# Mutating a minibinder against oyster tripartite motif-containing protein 3

Our target was tripartite motif-containing protein 3 from Ostreidae, or possibly one domain of it.

Target sequence: MNLDICVADGHNNAIIVVNCAGKLRFRYTGIFNPIGIATDSQGRILAVEAPENRIHILDQDGQFLRYIDNCGLLTPWGLSVDNDDKLIVLRRDSGNVKKIQYCQ

Starting binder sequence: SNFFPAFARADPAEMANRLEKLLEILIEETKDKKRKKKMKKVLKEFKKAKKKGASPGELLNYFAELGYNPAAYMQPRPRQ

The predicted pose of the binder on its target:
């Protein structure tokens, strides 16, 4: 059973993933100033690219899958994924919560 | 969120150690010397709290202090 940890390293424009031994598994560098980050039941990584008002979706190995950028995402900040793999987005300036279905 | 359920299934001491190593990596990758110095001070407090038995959830507060919000996930089954 392997549990990885991911973190948005906004100062270095990267997402960092470490393995169960605490060693770097990979860096994803196609993202500008990531802040909010979450994972889903399929091991996908979702991260807020706040300056661009969009969310990157990566597979478990850090390969880019797609953006979420057309669902009225103004000032996204916090992310979580619920038990149905729906994305919950907390907006920074409004405090509003938006729920997004990003899987089919 | 998915972070805490995944943490609950892992050994807390091992998870705390992995968080420590993650913070060390983030420090090593930080180029700004003033921020790096701040991060090293936070790591020192992180280590103190860990030694006192702080849970992985409590240790996440040190990451939040620096603007980080780590997430954990189980590696999925192989795609077949």
């Amino acid at each position: 059973m392997n549990l990885d940890i991911c973190v948005a390293d906004g100062h270095n424009n990267a997402i960092i993933v470490v393995n169960c031994a605490g060693k770097l598994r990979f860096r994803y560098t196609g993202i500008f100033n990531p802040i909010g980050i979450a994972t889903d039941s399929q091991g996908r990584i979702l991260a807020v690219e706040a300056p661009e008002n969009r969310i990157h979706i990566l597979d478990q190995d850090g390969q880019f899958l797609r953006y979420i950028d057309n669902c009225g995402l103004l000032t996204p900040w916090g992310l979580s994924v619920d038990n149905d793999d729906k994305l919950i987005v907390l907006r920074r300036d409004s405090g509003n919560v938006k729920k997004i279905q990003y899987c089919q | 969120s998915n972070f805490f359920p995944a943490f609950a299934r892992a050994d807390p001491a091992e998870m705390a150690n992995r968080l420590e190593k993650l913070l060390e990596i983030l420090i090593e990758e930080t180029k700004d010397k003033k921020r790096k110095k701040k991060m090293k001070k936070v790591l020192k407090e992180f280590k103190k709290a860990k030694k006192k038995g702080a849970s992985p959830g409590e240790l996440l507060n040190y990451f939040a202090e620096l603007g980080y919000n780590p997430a954990a996930y189980m590696q999925p089954r192989p795609r077949q």

Every structure and binding effect you will meet here was computed rather than measured.

## 1. Mutant K21R

We begin on the binder's second helix, where K21 lay against target G22. The K21R mutant was built from the starting design, our first template, and was predicted to bind neither more strongly nor more weakly. Arginine kept the contact, so one long, positive side chain apparently served as well as another. We kept lysine.

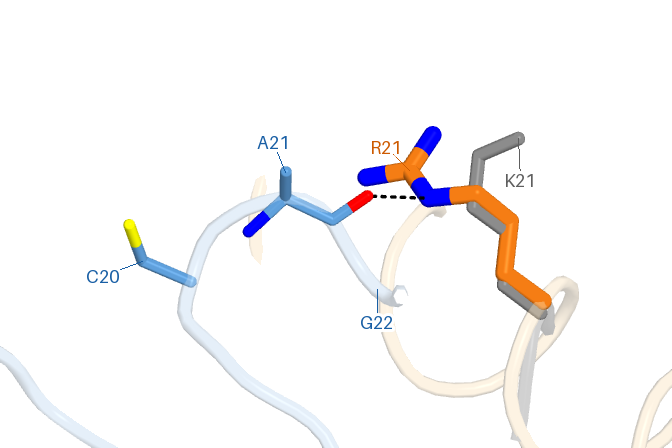
K21R near target C20, A21 and G22, with the old side chain gray, the new one orange and target residues blue. Throughout, dashed lines are the polar contacts of just the one model drawn; the text follows the consensus of the predictions, so the two can differ.

## 2. Mutant L22R and A72S

Binder L22 rested on target V7 and V18. A72, in the binder's strand, touched target L3 and made a backbone hydrogen bond to T39. There was reason to expect far weaker binding from L22R with A72S, and we left both behind. The mutant could not be placed reliably on the target. A charge forced against two valines is my suspect, but serine may share the blame.

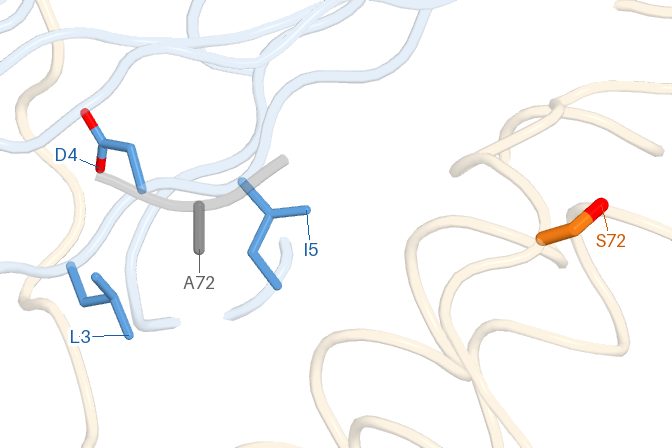
A72S by target L3, D4 and I5, with the mutant laid onto the template's pose.

## 3. Mutant R18M

Binder R18 hydrogen-bonded to the backbone of target L3 and C20, and leaned on both and on I5. With R18M in place, predicted binding rose sharply, giving us a new template. Methionine gave up the hydrogen bonds but lay across target L3, D4, I5 and C20, while binder L19 reached I5. This largely greasy patch probably preferred a flexible, nonpolar side chain to a partly buried charge.

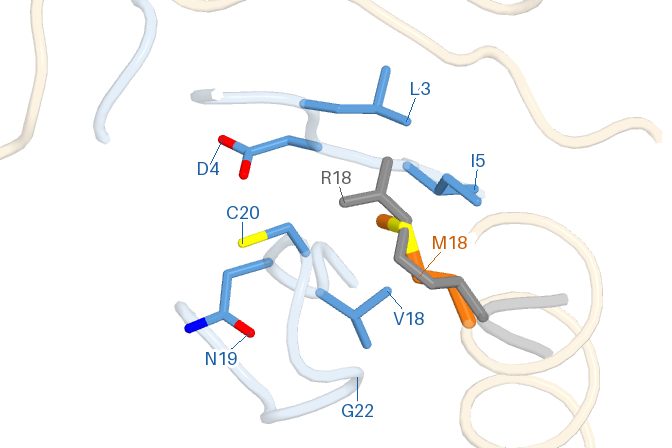
R18M among target L3, D4, I5 and C20.

## 4. Mutant P70Y and M74Y

Binder P70 sat on target V7, and M74 on target L3. On the matter of P70Y with M74Y, predicted binding suffered, and the template stood. Y70 only grazed the target, although Y74 touched M1 and L3. Notice the helix: binder M18 traded target L3 and D4 for A21 and G22, and L19 lost I5. One or both rings may have displaced it.

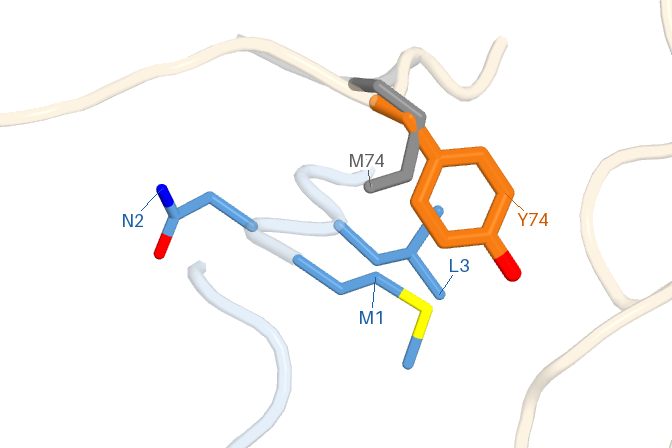
M74Y beside target M1, N2 and L3.

## 5. Mutant I25M

Binder I25 merely brushed target I16, V18, G22 and L24. Built from the template, the I25M mutant was predicted to be much the weaker binder, and was dropped. Yet methionine made firmer contact with target V18 and L24, so contacts do not explain the loss. Perhaps isoleucine's compact, branched shape mattered.

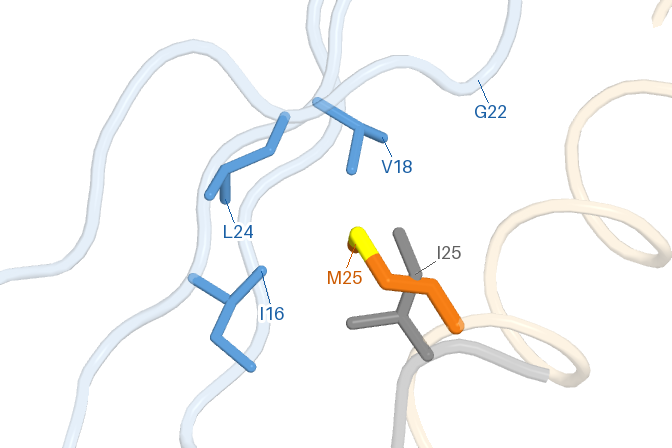
I25M facing target I16, V18, G22 and L24.

## 6. Mutant L19I and R77Q

Binder L19 touched target I5, while R77 skimmed target N2. We had reason to expect L19I with R77Q to weaken binding greatly, so neither went forward. I19 had no lasting contact. Q77 paired with the backbone of target D4, hydrogen-bonded to R25, G43 and Q60, and met C6, which binder Y73 lost. That suggests a rearranged strand, though I cannot say which mutation was responsible.

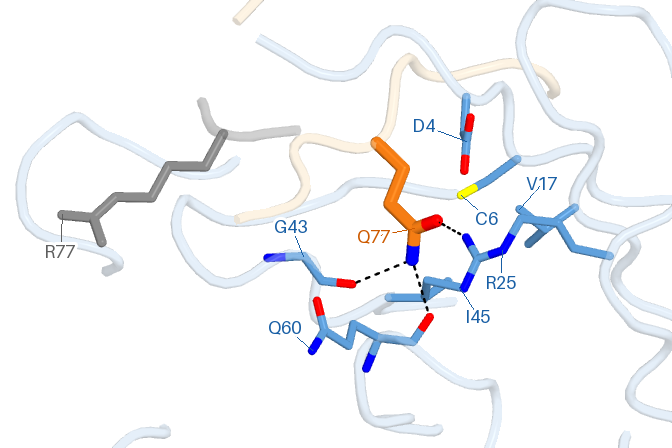
R77Q near target D4, R25, G43 and Q60, with the old binder laid onto the new pose.

## 7. Mutant Q75L

In the binder's strand, Q75 paired backbone to backbone with target N2 and hydrogen-bonded to D4. With Q75L in place, modelled binding stayed level, and we retained glutamine. Leucine preserved the pairing and lay against target D4 and Q60. The lost hydrogen bond was apparently dispensable, or offset by new contacts, including those of binder N2 with target I37, A38 and L79.

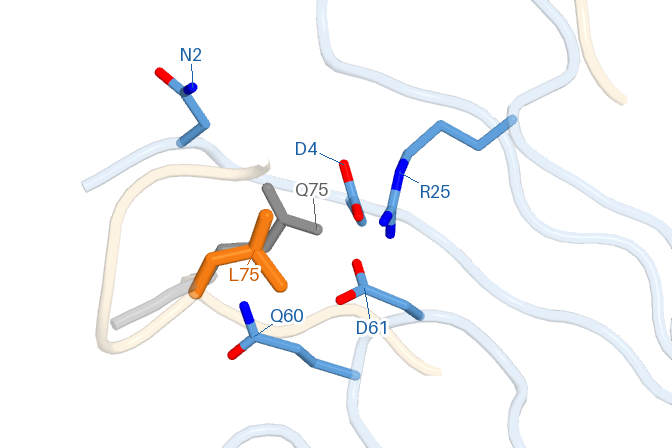
Q75L near target N2, D4 and Q60.

## 8. Mutant E29D

Binder E29 formed a salt bridge with target R27 and a backbone hydrogen bond to N12, but also sat near the like charge of D9. As for E29D, predicted binding improved, and this mutant became the template. Aspartate kept all those relationships, so its own contacts do not explain the gain. Binder I25 now settled against target L24, hinting that the shorter acid let the helix sit more snugly.

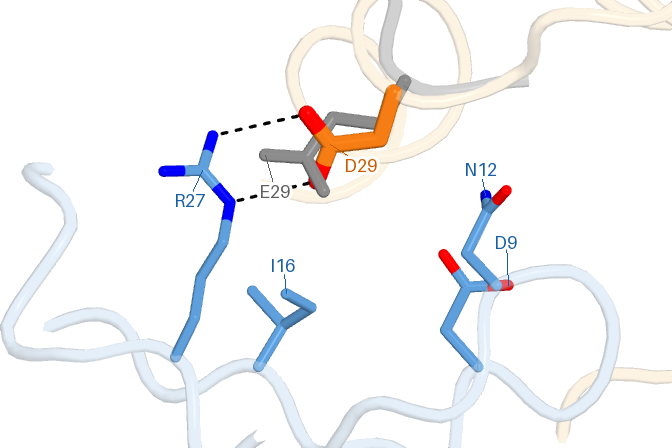
E29D among target D9, N12 and R27.

## 9. Mutant M74P

Binder M74 covered target M1, N2 and L3. The M74P mutant, made from our new template, came out neither stronger nor weaker in the prediction and was not adopted. Proline touched only target M1, and binder M18 lost L3. Methionine's wider reach therefore seemed to contribute little.

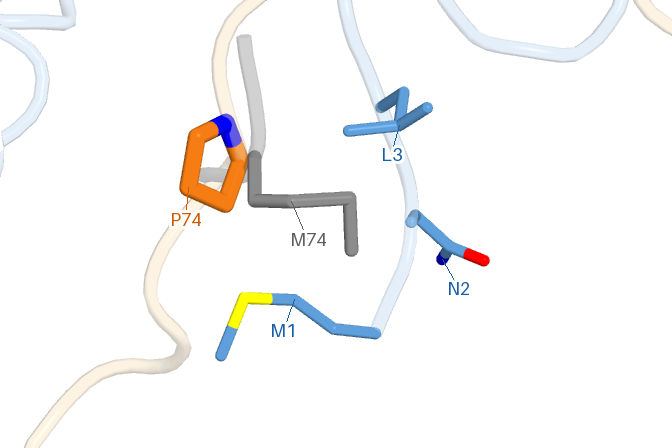
M74P alongside target M1, N2 and L3.

## 10. Mutant E14D

Binder E14 had only a glancing contact with target C20. There was reason to expect E14D to leave binding much as it was, so glutamate stayed. The shorter acid made no persistent contact, and there had probably been little to lose at this edge.

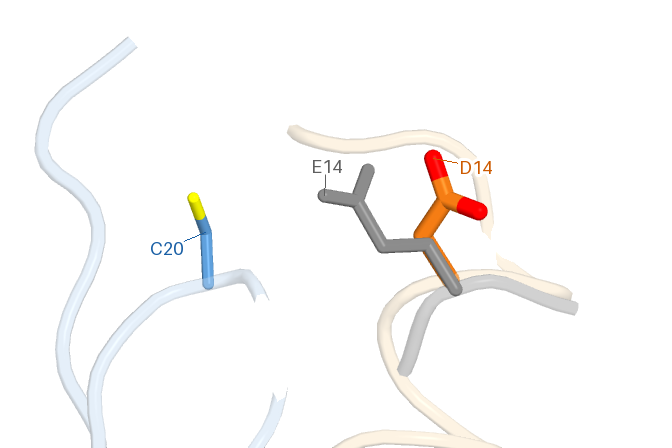
E14D near target C20.

## 11. Mutant A10F and A71F

Binder A10 grazed target L3, and A71 paired with the backbone of target C6. With A10F and A71F in place, predicted binding fell, and we discarded both. F10 reached target L3 and F71 reached V7, but the pose shifted and the C6 pairing disappeared. Binder M18 again slid toward target A21 and G22, and L19 lost I5. The added bulk seemingly cost more than it bought.

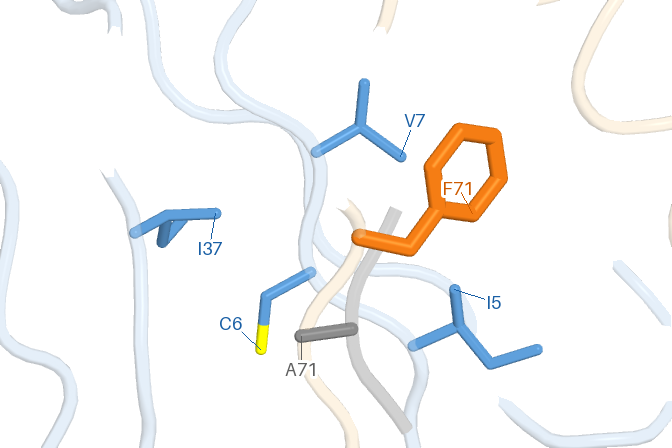
A71F beside target I5, C6, V7 and I37.

## 12. Mutant N69A

Binder N69, in the loop before the strand, lightly touched target V7 and I37. On the matter of N69A, computed binding was essentially unaffected, and the template remained. Alanine grazed the same residues, suggesting that the amide did little for the interface.

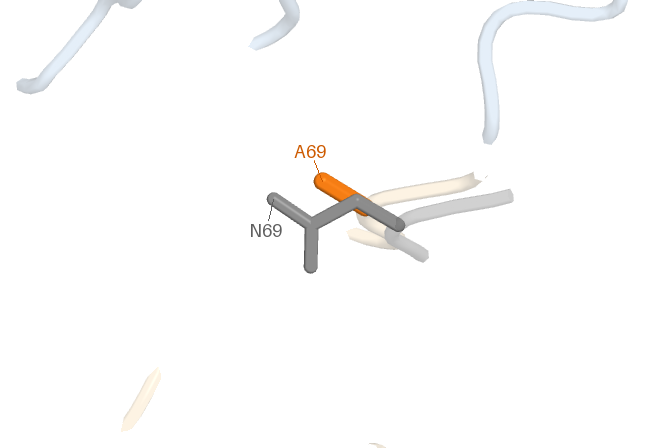
N69A, with no target residue close enough to be drawn.

## 13. Mutant I25W and P78S

Binder I25 now rested on target L24, while P78 skimmed target Q60. The mutant carrying I25W and P78S was predicted to be by far the weaker binder, and we set it aside. No dependable pose emerged. Tryptophan may have been too large for a place where methionine had already fared badly, although P78S was never tested alone.

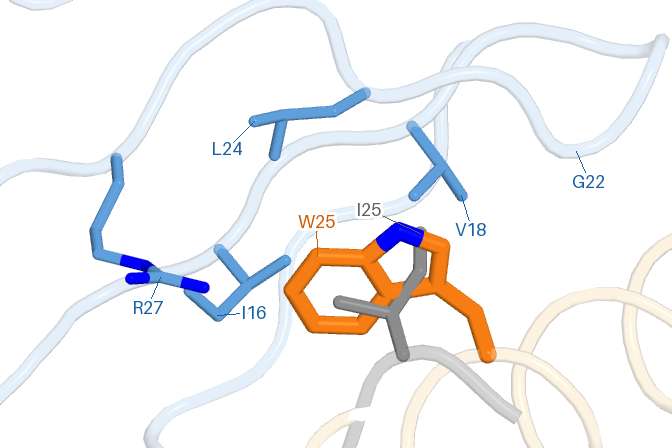
I25W facing target I16, V18, L24 and R27.

## 14. Mutant A71V and Q75N

Back in the strand, binder A71 and Q75 paired with the backbones of target C6 and N2, and Q75 hydrogen-bonded to D4. There was reason to expect stronger binding from A71V with Q75N, and both entered the template. Those bonds survived, and N75 added others to target N2 and the backbone of Q60. Binder Y73 gained target I5, and P76 gained M1. Valine favors strands and the shorter amide may have fitted more closely, but we cannot divide the credit.

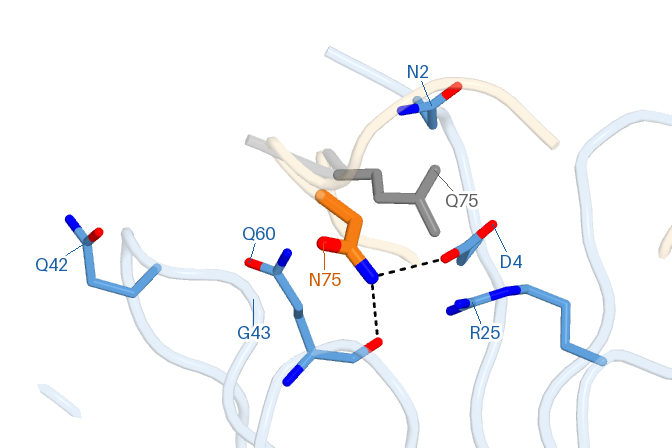
Q75N among target N2, D4 and Q60.

## 15. Mutant A6V and L26I

Binder A6 brushed target L3, and L26 lay over target V7 and D9. With A6V and L26I in place, predicted binding held steady, and neither was kept. V6 remained marginal, while I26 held target V7 but lost D9. The hydrogen bond to target N12 passed from binder D29 to T30. Preserving a nonpolar contact with the target's valine was perhaps enough.

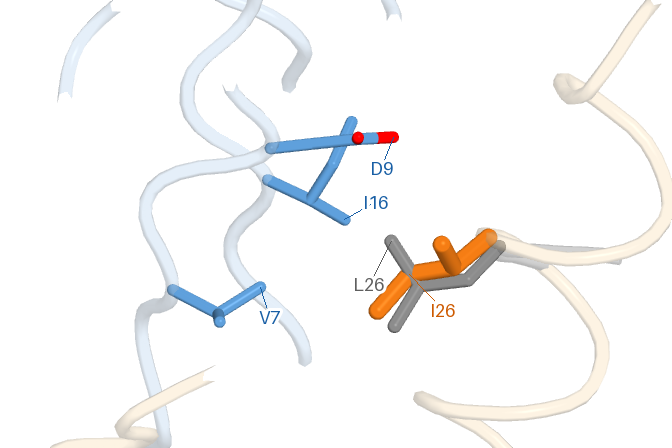
L26I near target V7, D9 and I16.

## 16. Mutant K31V and N75D

Binder K31 grazed target N12, while N75 hydrogen-bonded to target N2, D4 and Q60. Turning to K31V with N75D, modelled binding hardly changed, and neither did the template. V31 stayed peripheral. D75 touched target G43 and Q60 but kept only the N2 backbone pairing among its hydrogen bonds. Either the others mattered little, or new contacts compensated, such as binder R77's bond to target Q60.

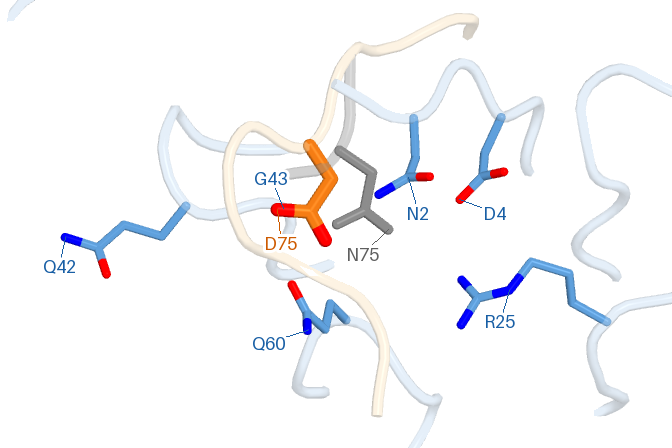
N75D among target N2, D4, G43 and Q60.

## 17. Mutant N69D

Binder N69 was in faint contact with target C6, V7 and I37. Built from the template, the N69D mutant was predicted to bind about equally well, so asparagine remained. Aspartate still skimmed target V7 and I37. As with alanine, the side chain was probably too loosely engaged to matter.

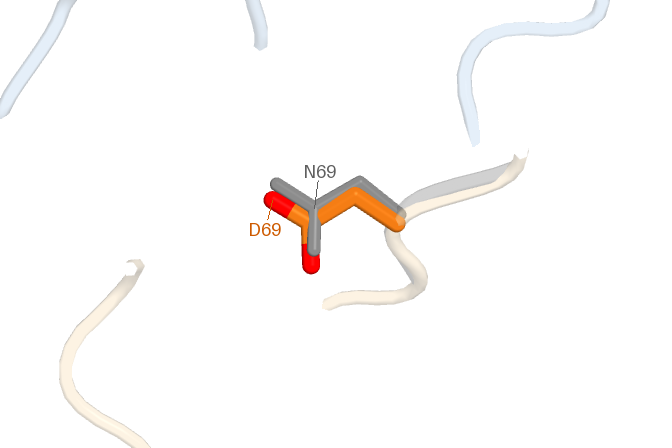
N69D, with no target residue near enough to show.

## 18. Mutant S1T and I25G

Binder S1 hydrogen-bonded to the backbone of target L79, and I25 leaned on target L24. We had reason to expect far weaker binding from S1T with I25G, and took neither forward. Both positions lost steady contact, binder L22 lost target I16, and D29 lost its bond to target N12. Glycine removes a side chain and tends to destabilize helices, making it the likelier cause, though S1T may have contributed.

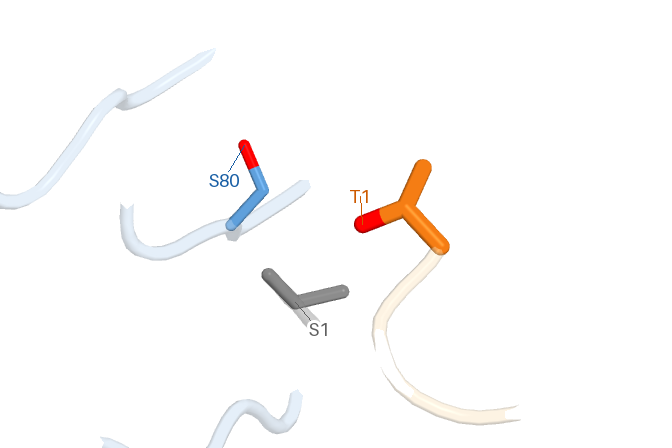
S1T near target S80, with the old binder laid onto the new pose.

## 19. Mutant M15W and Y73H

Binder M15 touched target L3. Y73 paired with the backbone of target D4 and spread over I5, C6, T39 and G43. With M15W and Y73H in place, predicted binding fell, and the template held. W15 added target I5. H73 kept the pairing and gained hydrogen bonds to target D4 and G43, but left I5 and C6, while binder N75 lost its bond to D4. Histidine may have filled the site less well, or tryptophan crowded the helix.

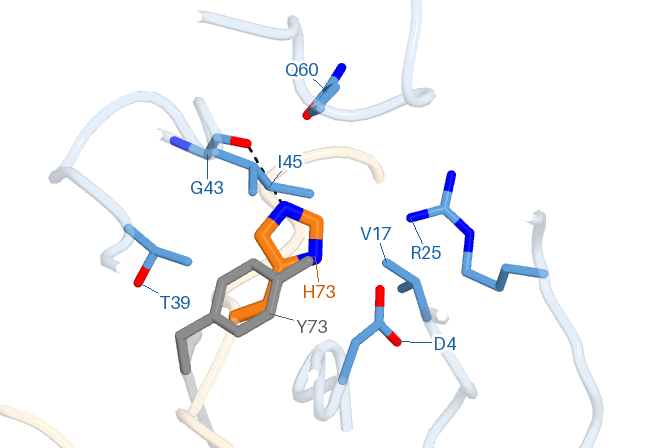
Y73H among target D4, T39, G43, I45 and Q60.

## What this target asks of a binder

Our best design carried R18M, E29D, A71V and Q75N. It was predicted to bind far better than the start, and its interface was modelled with confidence.

Final binder sequence: SNFFPAFARADPAEMANMLEKLLEILIEDTKDKKRKKKMKKVLKEFKKAKKKGASPGELLNYFAELGYNPVAYMNPRPRQ

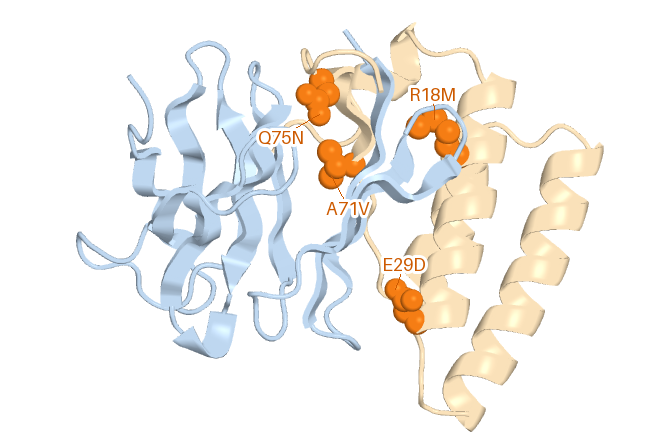
The final complex, with the target pale blue, the binder pale orange and the side chains that differ from the start as orange spheres.

So what should you take home? The predictions favor a binder helix with a nonpolar face: methionine at 18 over target L3, I5 and C20, supported by L19, L22 and L26 along target I5, V18 and V7. They favor isoleucine at binder 25, since every mutant that replaced it fared far worse, and a short acid at 29 beside target R27.

They also favor a binder strand paired with the backbone of target N2, D4 and C6. Valine at 71 and asparagine at 75 helped as a pair, and the best design kept tyrosine at 73. Binder positions 14, 21 and 69 tolerated the changes tried, as did 74 with proline.

Finally, the predictions argue against charge on the helix's nonpolar face and against added aromatic bulk, although the rings always arrived with another mutation. New contacts alone were a poor guide, since several mutants gained them and still lost predicted affinity.